# Antibody Fv design against a bacterial DUF1249 protein

The target is a DUF1249 domain-containing protein from bacteria.

Target sequence: MLPNILSDYLDRVEQAIQQCSNVYVERYEEEILTSKRANLRIRLRFNQTYLLEINEAIVVADNQLEFLDYRYHFQNEQNQLIFRYDSTPHFPNLPNFPYHKHLPDDVIASDKPEITQVLREAIEVLR

Starting Fv, numbered sequentially along each chain: VH: EVQLVQSGAEVKKPGESLKISCKGSGYTSGLHRIGWVRQMPGKGLEWMGYIFLINSNTRYSEKFKVQVTISADKSISTAYLQWSSLKASDTAMYYCARYDIGSSREDVFGVWGQGTLVTVSS VL: DIVMTQTPLSLSVTPGQPASISCRSSQSLLFLAGIYFLHWYLQKPGQSPQLLIYEASNRASGVPDRFSGSGSGTDFTLKISRVEAEDVGVYYCMQDRTESYTFGQGTKVEIK

Modelled complex:
């Protein structure tokens, strides 16, 4: 049985994706590792071409969600990067290491966005 | 600090062409759009269109779709608004504004140029 | 296009008193999870517009806390709890829910 905070979070993510128009869900996987740990793996197709991958490693600690790792990757129909947010420690000299955002020609510091913000950004690119 | 600097005021005659500019400074990379907004004398704000600098995609208000061309030169972080043949009714203040589509929405036209006054009279 | 209708179009306020401006859209501005594509701008006399409120209720950086936004769906309100002389200008709501952004007509706020 999952803690309410984790199950409520997973439900909110699912609801946010269901509210997106013109989105096809290629993969939606909630892997429950323990009663307090889950992996979330989602692949979404926007306009049947653009790909958004959502990956999170989640743990419940002290009745709060902690994200051990995350990767939100958005690419066009030629599989070229548009943006990616991740916590991979490749850029130790950036402010707010290891949290960063990749752009086609740059990498900048960025806090972890909410998945709803990532969905909004993907939709905004297509507009 | 991000700034948008527009080209100077223009006095033109009907039928003449014109291209005005909006140059970004302080932040020249990222996912953002440069929008153009018209304000006729004593009137409200009208969105004209934008250009998305990463892919050069443009979107136009239906009202302005055939009246102006929006373009950009990414190498100098500059967007343009141009007319092939000005009319007296094009007399207005023209603003550019920056819309960064990143994770924070406080960049929804949070940076504006100073405006370019265009006067079209015979 | 989504039509944005502001009321009132003009407002004369005694300094220190509250003010309220309404904005109604012809279609819902809801995005996801309570995010609304509705923003408020102030254009002070002789100046470029400046962002006050984004996504219906969030104050932009540097905006005094006497400004607040609320609303949902198609009905939105900007409130100023105590109007000051520096708040004079024209207030606009704007939607970016669609690819064709639109502004309201503007509400001119004056001190009497």
């Amino acid at each position: 049985m999952l803690p309410n905070i984790l199950s409520d979070y997973l439900d909110r993510v699912e609801q946010a994706i269901q509210q997106c128009s013109n989105v096809y869900v290629e993969r939606y996987e909630e892997e429950i590792l323990t009663s307090k740990r889950a992996n979330l793996r989602i692949r979404l197709r926007f306009n049947q071409t653009y790909l958004l991958e959502i990956n999170e490693a989640i743990v419940v600690a002290d009745n709060q969600l902690e994200f051990l790792d995350y990767r939100y990757h958005f690419q066009n129909e030629q599989n070229q990067l548009i943006f990616r947010y991740d916590s991979t420690p490749h850029f130790p000299n950036l402010p707010n290491f290891p949290y960063h955002k990749h752009l086609p020609d740059d990498v900048i510091a960025s806090d972890k966005p909410e998945i709803t913000q990532v969905l909004r950004e993907a939709i905004e690119v297509l507009r | 600090e991000v700034q948008l600097v527009q080209s100077g005021a223009e006095v033109k005659k009907p039928g003449e062409s014109l291209k005005i500019s909006c140059k970004g400074s302080g932040y020249t990379s990222g996912l953002h759009r440069i929008g153009w907004v018209r304000q006729m004398p004593g009137k409200g704000l009208e969105w004209m269109g934008y250009i998305f600098l990463i892919n050069s995609n443009t979107r136009y208000s239906e009202k302005f779709k055939v009246q102006v061309t929006i373009s950009a030169d990414k190498s100098i972080s500059t967007a343009y608004l141009q007319w092939s043949s000005l009319k007296a009714s094009d007399t207005a203040m023209y603003y550019c504004a920056r819309y960064d589509i990143g994770s924070s929405r406080e960049d929804v036209f949070g940076v504006w140029g100073q405006g370019t006054l265009v006067t079209v009279s015979s | 296009d989504i039509v944005m209708t502001q009321t009132p179009l003009s407002l004369s306020v005694t300094p220190g008193q509250p003010a309220s401006i309404s904005c109604r859209s012809s279609q819902s501005l809801l995005f996801l999870a309570g995010i609304y594509f509705l923003h408020w701008y102030l254009q002070k006399p002789g100046q470029s517009p400046q962002l006050l409120i984004y996504e219906a209720s969030n104050r932009a950086s540097g905006v005094p806390d006497r400004f607040s936004g609320s609303g949902s769906g198609t009905d939105f309100t900007l409130k100023i709890s105590r109007v000051e002389a520096e708040d004079v200008g024209v207030y606009y709501c704007m939607q970016d829910r669609t690819e064709s952004y639109t502004f309201g007509q503007g509400t001119k706020v004056e001190i009497k």

All structures and outcomes here are computed predictions, and nothing has been measured in the lab.

## Round 1: VH Ile54Leu and VL Tyr101Glu

VH Ile54, in CDR-H2, has no consistent contact with the target, and VL Tyr101, in CDR-L3, only grazes target Arg127. With both replaced, predicted affinity decreases sharply, so the starting Fv remains the working design.

The variant cannot be placed reliably on the target, which leaves no contacts to show which replacement is responsible.

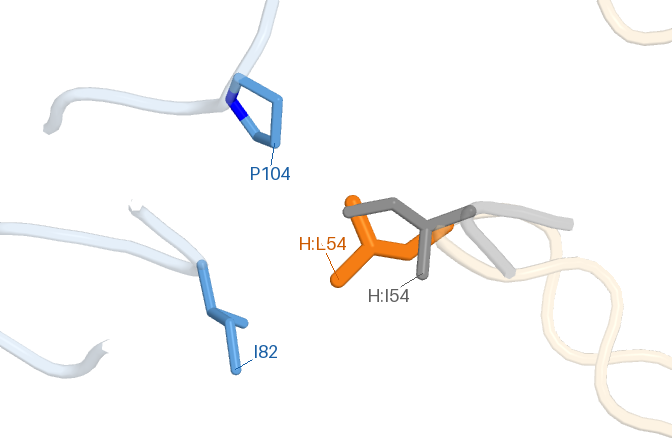
VH Ile54Leu near target Ile82 and Pro104, with the old side chain gray, the new one orange and target residues blue. These views use one predicted model apiece and draw its polar contacts as dashes; a bond that most other predictions lack is treated as absent in the text.

## Round 2: VH Tyr99Leu and VH Gly102Tyr

Both positions lie in CDR-H3, where Tyr99 brushes target Glu124 and the Gly102 backbone hydrogen-bonds to target Arg120. The pair is predicted to weaken binding greatly and is dropped.

No dependable binding pose emerges. A ring in place of glycine may crowd or reshape the loop, but losing Tyr99 could also matter.

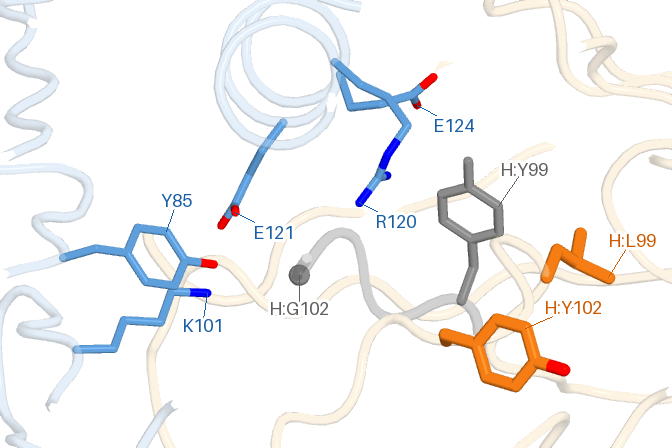
VH Tyr99Leu and Gly102Tyr laid onto the earlier design's pose, with target Tyr85, Arg120, Glu121 and Glu124.

## Round 3: VH Ser104Asn

VH Ser104 sits in CDR-H3 without a lasting partner on the target. With asparagine here, the modelled interaction gets stronger, and the replacement enters the working design.

Asn104 hydrogen-bonds to target Ser110 and the backbone of target Asp111, and rests against target Pro113. Its neighbor VH Ser103 also gains contact with target Val118. The longer amide side chain probably reaches a loop that serine cannot.

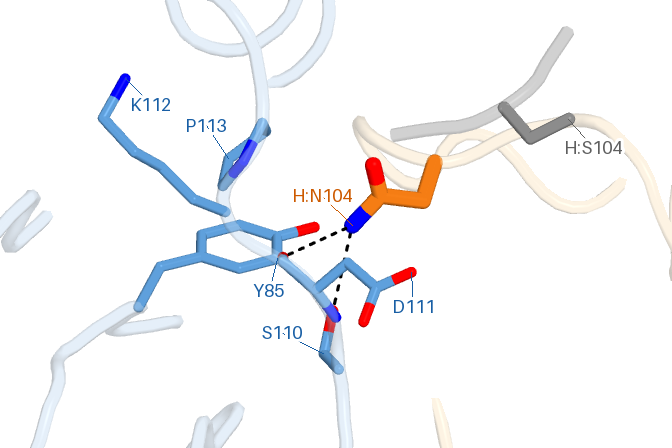
VH Ser104Asn with target Tyr85, Ser110, Asp111 and Pro113.

## Round 4: VH Leu31Tyr

In CDR-H1, Leu31 lies against target Ile82 and Leu103. Predicted affinity increases with tyrosine, which is carried forward.

Tyr31 keeps the contact with target Leu103, adds target Val125, and both touches and hydrogen-bonds to target Glu121. A ring tipped with a hydroxyl seems to suit this hydrophobic patch with an acidic edge, even though a few contacts elsewhere are lost.

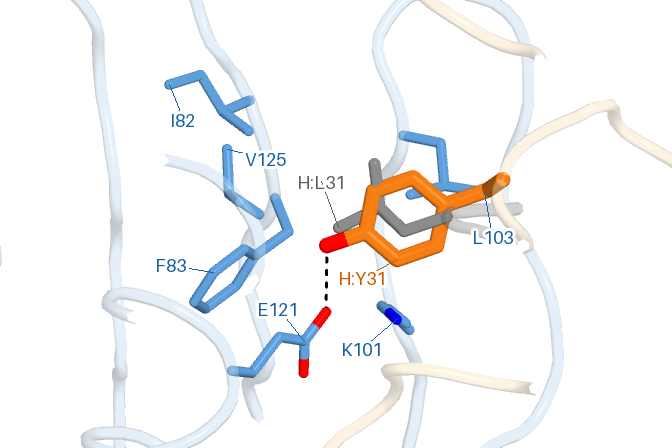
VH Leu31Tyr with target Ile82, Leu103, Glu121 and Val125.

## Round 5: VH Ser103Val

VH Ser103 nestles among target Tyr85, Pro113, Gln117 and Val118. Its backbone hydrogen-bonds to target Tyr85 and Glu121, and its hydroxyl to Glu121 and the backbones of Gln117 and Val118. Valine makes the modelled interaction much weaker, so serine stays.

Val103 occupies the same site with none of those hydrogen bonds, and VH Asn104 loses its hold on the target loop. The pocket probably needs a small polar side chain.

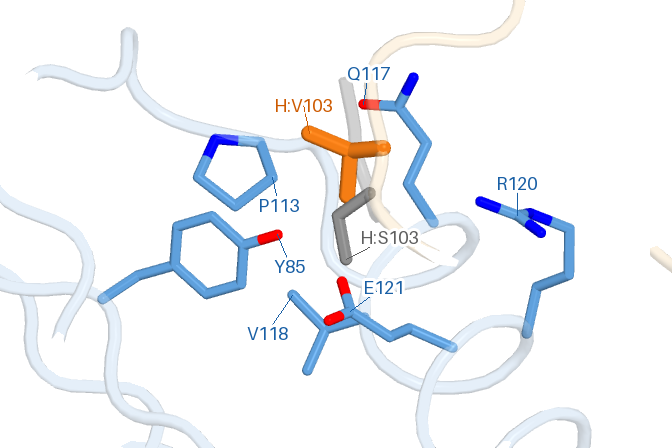
VH Ser103Val among target Tyr85, Pro113, Gln117, Val118 and Glu121.

## Round 6: VH Ser103Thr and VH Asn104Ser

Ser103 holds the hydrogen-bond network just described, while Asn104 engages target Ser110, Asp111 and Pro113. Predicted affinity decreases steeply, and neither replacement is kept.

Thr103 hydrogen-bonds only to target Tyr85, and Ser104 finds no stable partner. Undoing round 3 likely explains part of the loss. Threonine's extra methyl may also keep its hydroxyl from sitting where serine's does.

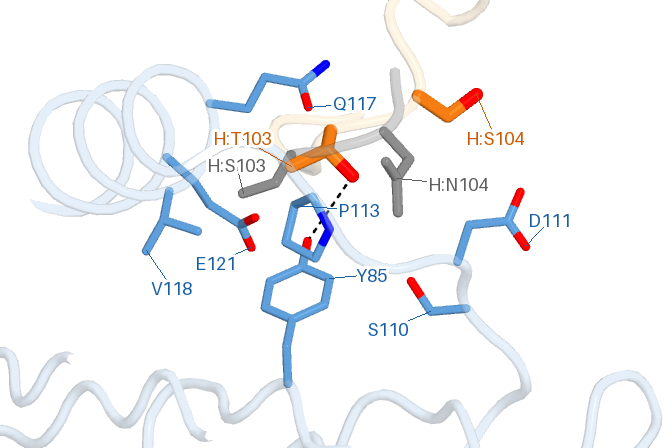
VH Ser103Thr and Asn104Ser with target Tyr85, Ser110, Asp111, Pro113 and Gln117.

## Round 7: VH Arg33Asn

Arg33, in CDR-H1, forms a salt bridge with target Glu124 and a hydrogen bond to its backbone. Asparagine is predicted to weaken binding severely and is set aside.

Asn33 makes no persistent target contact, and VH Ser103 loses target Val118. A short, neutral side chain apparently lacks the reach and charge to hold the glutamate.

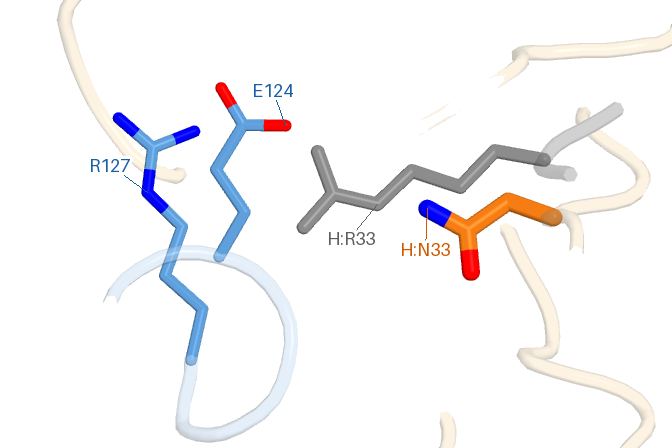
VH Arg33Asn with target Glu124 and Arg127.

## Round 8: VH Arg33Lys and VH Asn57Tyr

Arg33 pairs with target Glu124, while Asn57, in CDR-H2, only skims target Arg127. The modelled interaction gets weaker, and the working design is unchanged.

Lys33 hydrogen-bonds to the backbones of target Glu124 and Arg127 but forms no salt bridge, and Tyr57 has no regular contact. New contacts with target Asp105 appear, while CDR-H3 loses several of its own. The missing salt bridge and looser loop may explain the result, but the two replacements cannot be separated.

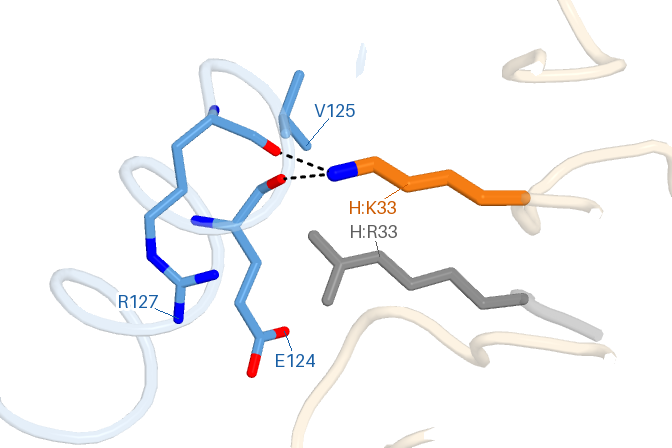
VH Arg33Lys with target Glu124, Val125 and Arg127.

## Round 9: VL Leu32Ile

Leu32, in CDR-L1, leans on the target's helical residues Gln19 and Leu119. Predicted affinity is about the same with isoleucine, so leucine stays.

Ile32 keeps both contacts and adds target Ala16, while the VL Ala33 backbone bonds to target Gln19. The two isomers seem to cover this surface about equally well.

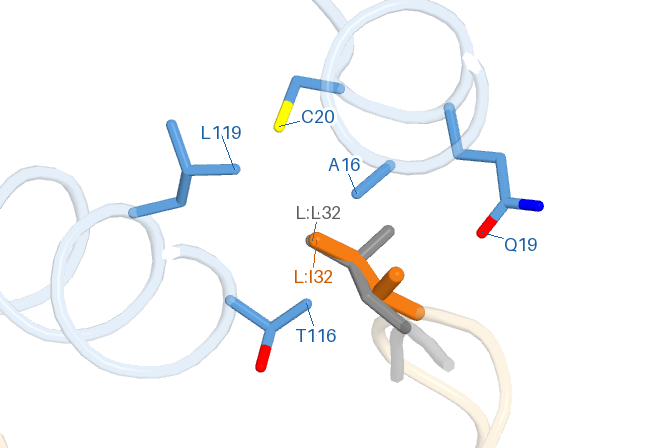
VL Leu32Ile with target Ala16, Gln19 and Leu119.

## Round 10: VL Thr98Gln

In the working design, Thr98 of CDR-L3 makes only glancing contact with target Arg127. The modelled interaction is essentially unchanged, and the replacement is not adopted.

Gln98 touches the same arginine just as lightly, suggesting that neither side chain contributes much.

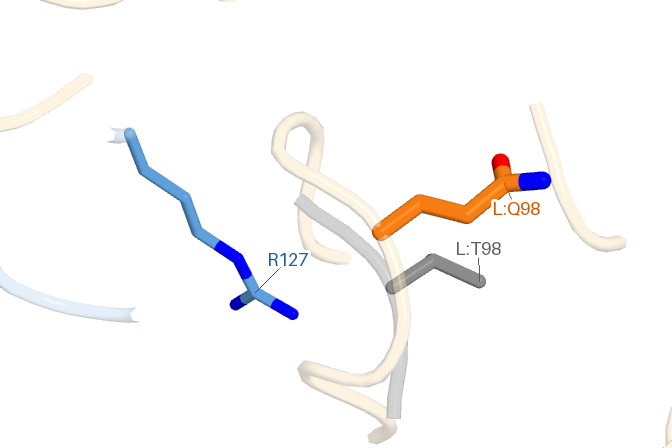
VL Thr98Gln beside target Arg127.

## Round 11: VH Tyr31Phe and VL Phe31Trp

VH Tyr31 contacts target Leu103, Glu121 and Val125 and hydrogen-bonds to the glutamate. VL Phe31, in CDR-L1, lies against target Arg120 and Ile123. Together the replacements are predicted to weaken binding greatly, and both are discarded.

The variant has no trustworthy pose. The missing hydroxyl in VH and the larger ring in VL are both plausible causes, but neither is tested alone.

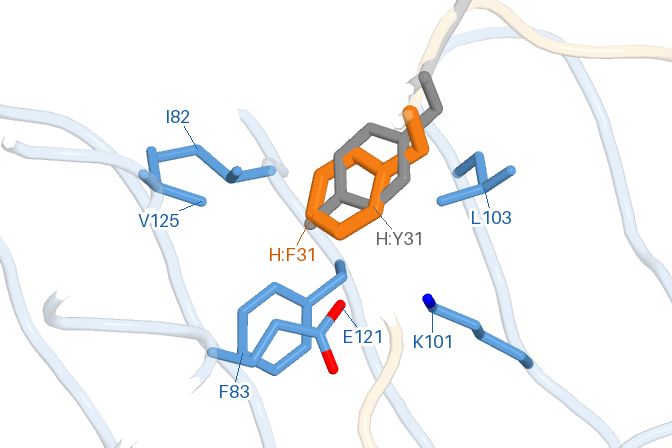
VH Tyr31Phe with target Phe83, Leu103, Glu121 and Val125.

## Round 12: VH Arg105Lys and VL Glu99Leu

VH Arg105, in CDR-H3, rests against target Arg120 despite their like charges, and VL Glu99, in CDR-L3, against target Arg127. Predicted affinity decreases, so the working design keeps both originals.

The new residues touch the same partners, although VL Ile35 loses target Gln117. These contacts do not clearly explain the result; removing a negative charge near target Arg127 is one possibility.

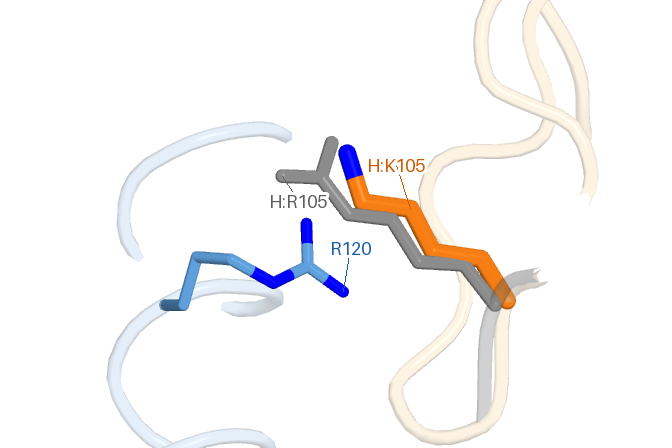
VH Arg105Lys beside target Arg120.

## Round 13: VH Ile101Val and VH Arg105Glu

Ile101, in CDR-H3, covers target Glu124 and Val125 and hydrogen-bonds through its backbone to target Arg120, which Arg105 also touches. The modelled interaction gets far weaker, and the pair is rejected.

Val101 only grazes the target helix, and Glu105 forms no salt bridge with the arginine despite its opposite charge. VH Gly102 also loses its bond to target Arg120. The loop probably sits less snugly, through either replacement or both.

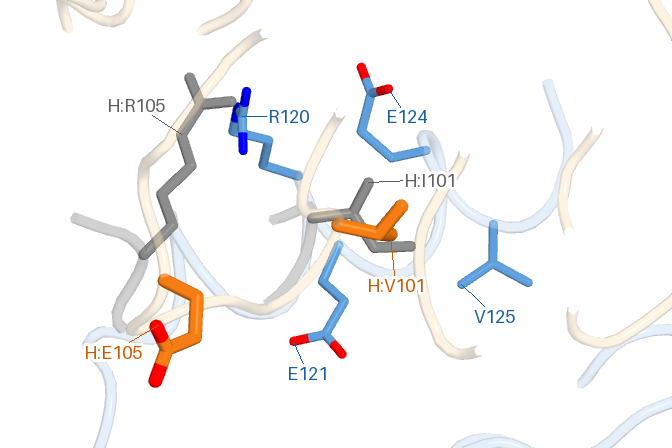
VH Ile101Val and Arg105Glu with target Arg120, Glu121, Glu124 and Val125.

## Round 14: VL Ile35Arg

Ile35, in CDR-L1, touches target Thr116 and Gln117. Arginine leaves predicted affinity roughly level and is not carried forward.

Arg35 still touches target Gln117 and gains a salt bridge with target Glu114, but VL Glu55 loses its hydrogen bond to that glutamine. VH also picks up contacts with target Asp105. The gains and losses may cancel.

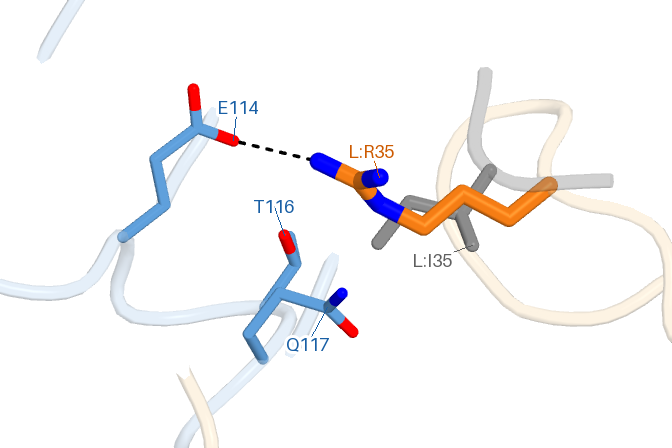
VL Ile35Arg with target Glu114, Thr116 and Gln117.

## Round 15: VH Ser29Asn

Ser29, in CDR-H1, just reaches target Leu103. The replacement is predicted to make no real difference to binding, and serine remains.

Asn29 settles against that leucine and hydrogen-bonds to target Asp106. The new bond may do little more than replace bonds to water.

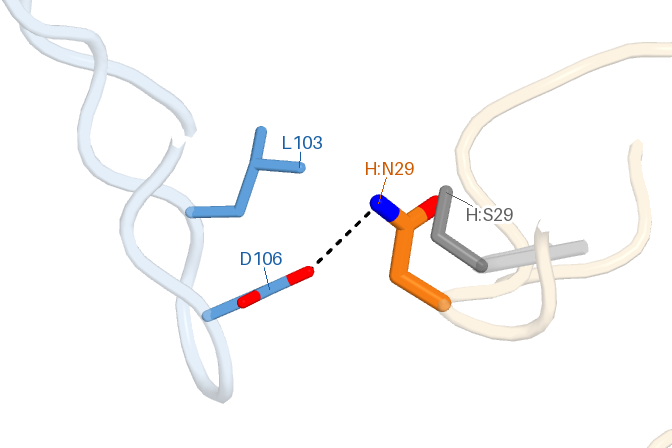
VH Ser29Asn with target Leu103 and Asp106.

## Round 16: VL Leu32Thr

Leu32 presents a nonpolar side chain to target Gln19 and Leu119. With threonine, the modelled interaction holds about steady, and the working design stays as it is.

Thr32 hydrogen-bonds to target Gln19 and the backbone of target Ala16, and touches target Ala16 and Thr116. Taken with round 9, this suggests a tolerant position where polar contacts can stand in for nonpolar ones.

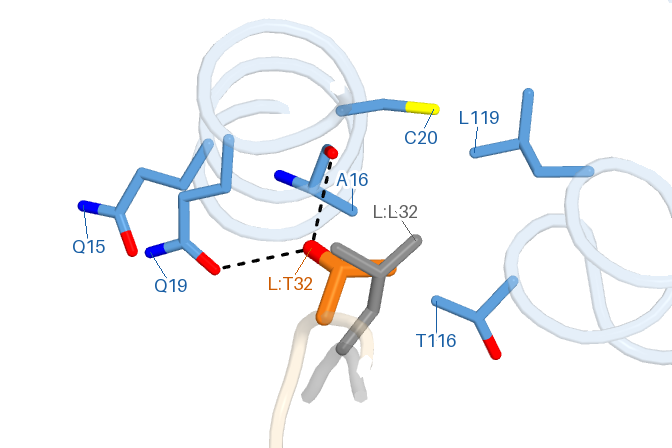
VL Leu32Thr with target Ala16, Gln19, Thr116 and Leu119.

## Round 17: VH Arg33Lys and VL Ala33Gly

VH Arg33 holds target Glu124 by its side chain and backbone, while VL Ala33, in CDR-L1, brushes target Gln19 and Thr116. Predicted affinity increases, and both replacements join the working design.

Lys33 keeps both links to the glutamate, including the salt bridge absent in round 8, and Gly33 has no firm target contact. VH Phe52 regains target Val125, and VH Ser29 and Gly30 bond to target Asp105, as they do without net benefit in rounds 8 and 14. Glycine may let CDR-L1 settle more easily, but neither replacement can be credited alone.

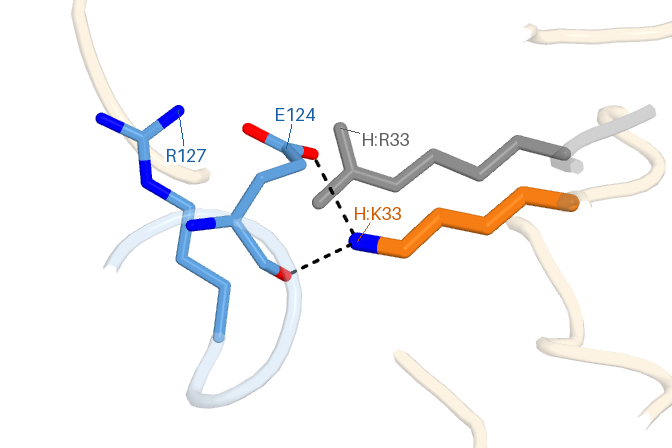
VH Arg33Lys with target Glu124 and Arg127.

## The final design

The best design comes from round 17 and carries VH Leu31Tyr, VH Arg33Lys, VH Ser104Asn and VL Ala33Gly. Its predicted affinity is far higher than that of the starting Fv, and its interface is modelled with confidence.

Final sequences: VH: EVQLVQSGAEVKKPGESLKISCKGSGYTSGYHKIGWVRQMPGKGLEWMGYIFLINSNTRYSEKFKVQVTISADKSISTAYLQWSSLKASDTAMYYCARYDIGSNREDVFGVWGQGTLVTVSS VL: DIVMTQTPLSLSVTPGQPASISCRSSQSLLFLGGIYFLHWYLQKPGQSPQLLIYEASNRASGVPDRFSGSGSGTDFTLKISRVEAEDVGVYYCMQDRTESYTFGQGTKVEIK

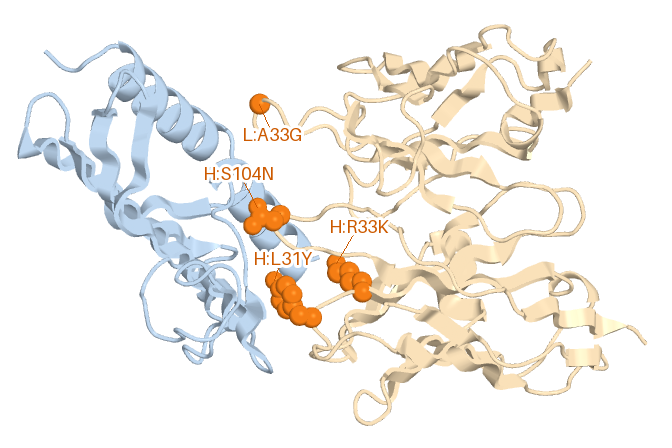
The whole final complex, with the target pale blue, the binder pale orange and side chains that differ from the start as orange spheres.

## What this target wants from a binder

The predictions favor a CDR-H3 fitted closely to the target helix around Gln117 to Val125 and the loop before it. VH 103 needs a small hydrogen-bonding side chain, with serine the best tried, and VH 104 benefits from an asparagine that reaches target Ser110 and Asp111. VH Ile101 and Gly102 supply backbone bonds to target Arg120.

In CDR-H1, the predictions favor tyrosine at VH 31, spanning hydrophobic residues and target Glu121, and a long, positive side chain at VH 33 that keeps a salt bridge with target Glu124. VH 29 and VL 32, 35 and 98 tolerate the replacements tried, and extra contacts there bring no clear gain in predicted affinity.

The clearest things to avoid are valine at VH 103 and a short, neutral residue at VH 33. Paired replacements also argue, less directly, against threonine at VH 103, added bulk at VH 102 or VL 31, a shorter side chain at VH 101, and replacing VH Arg105 merely because it sits near a like charge.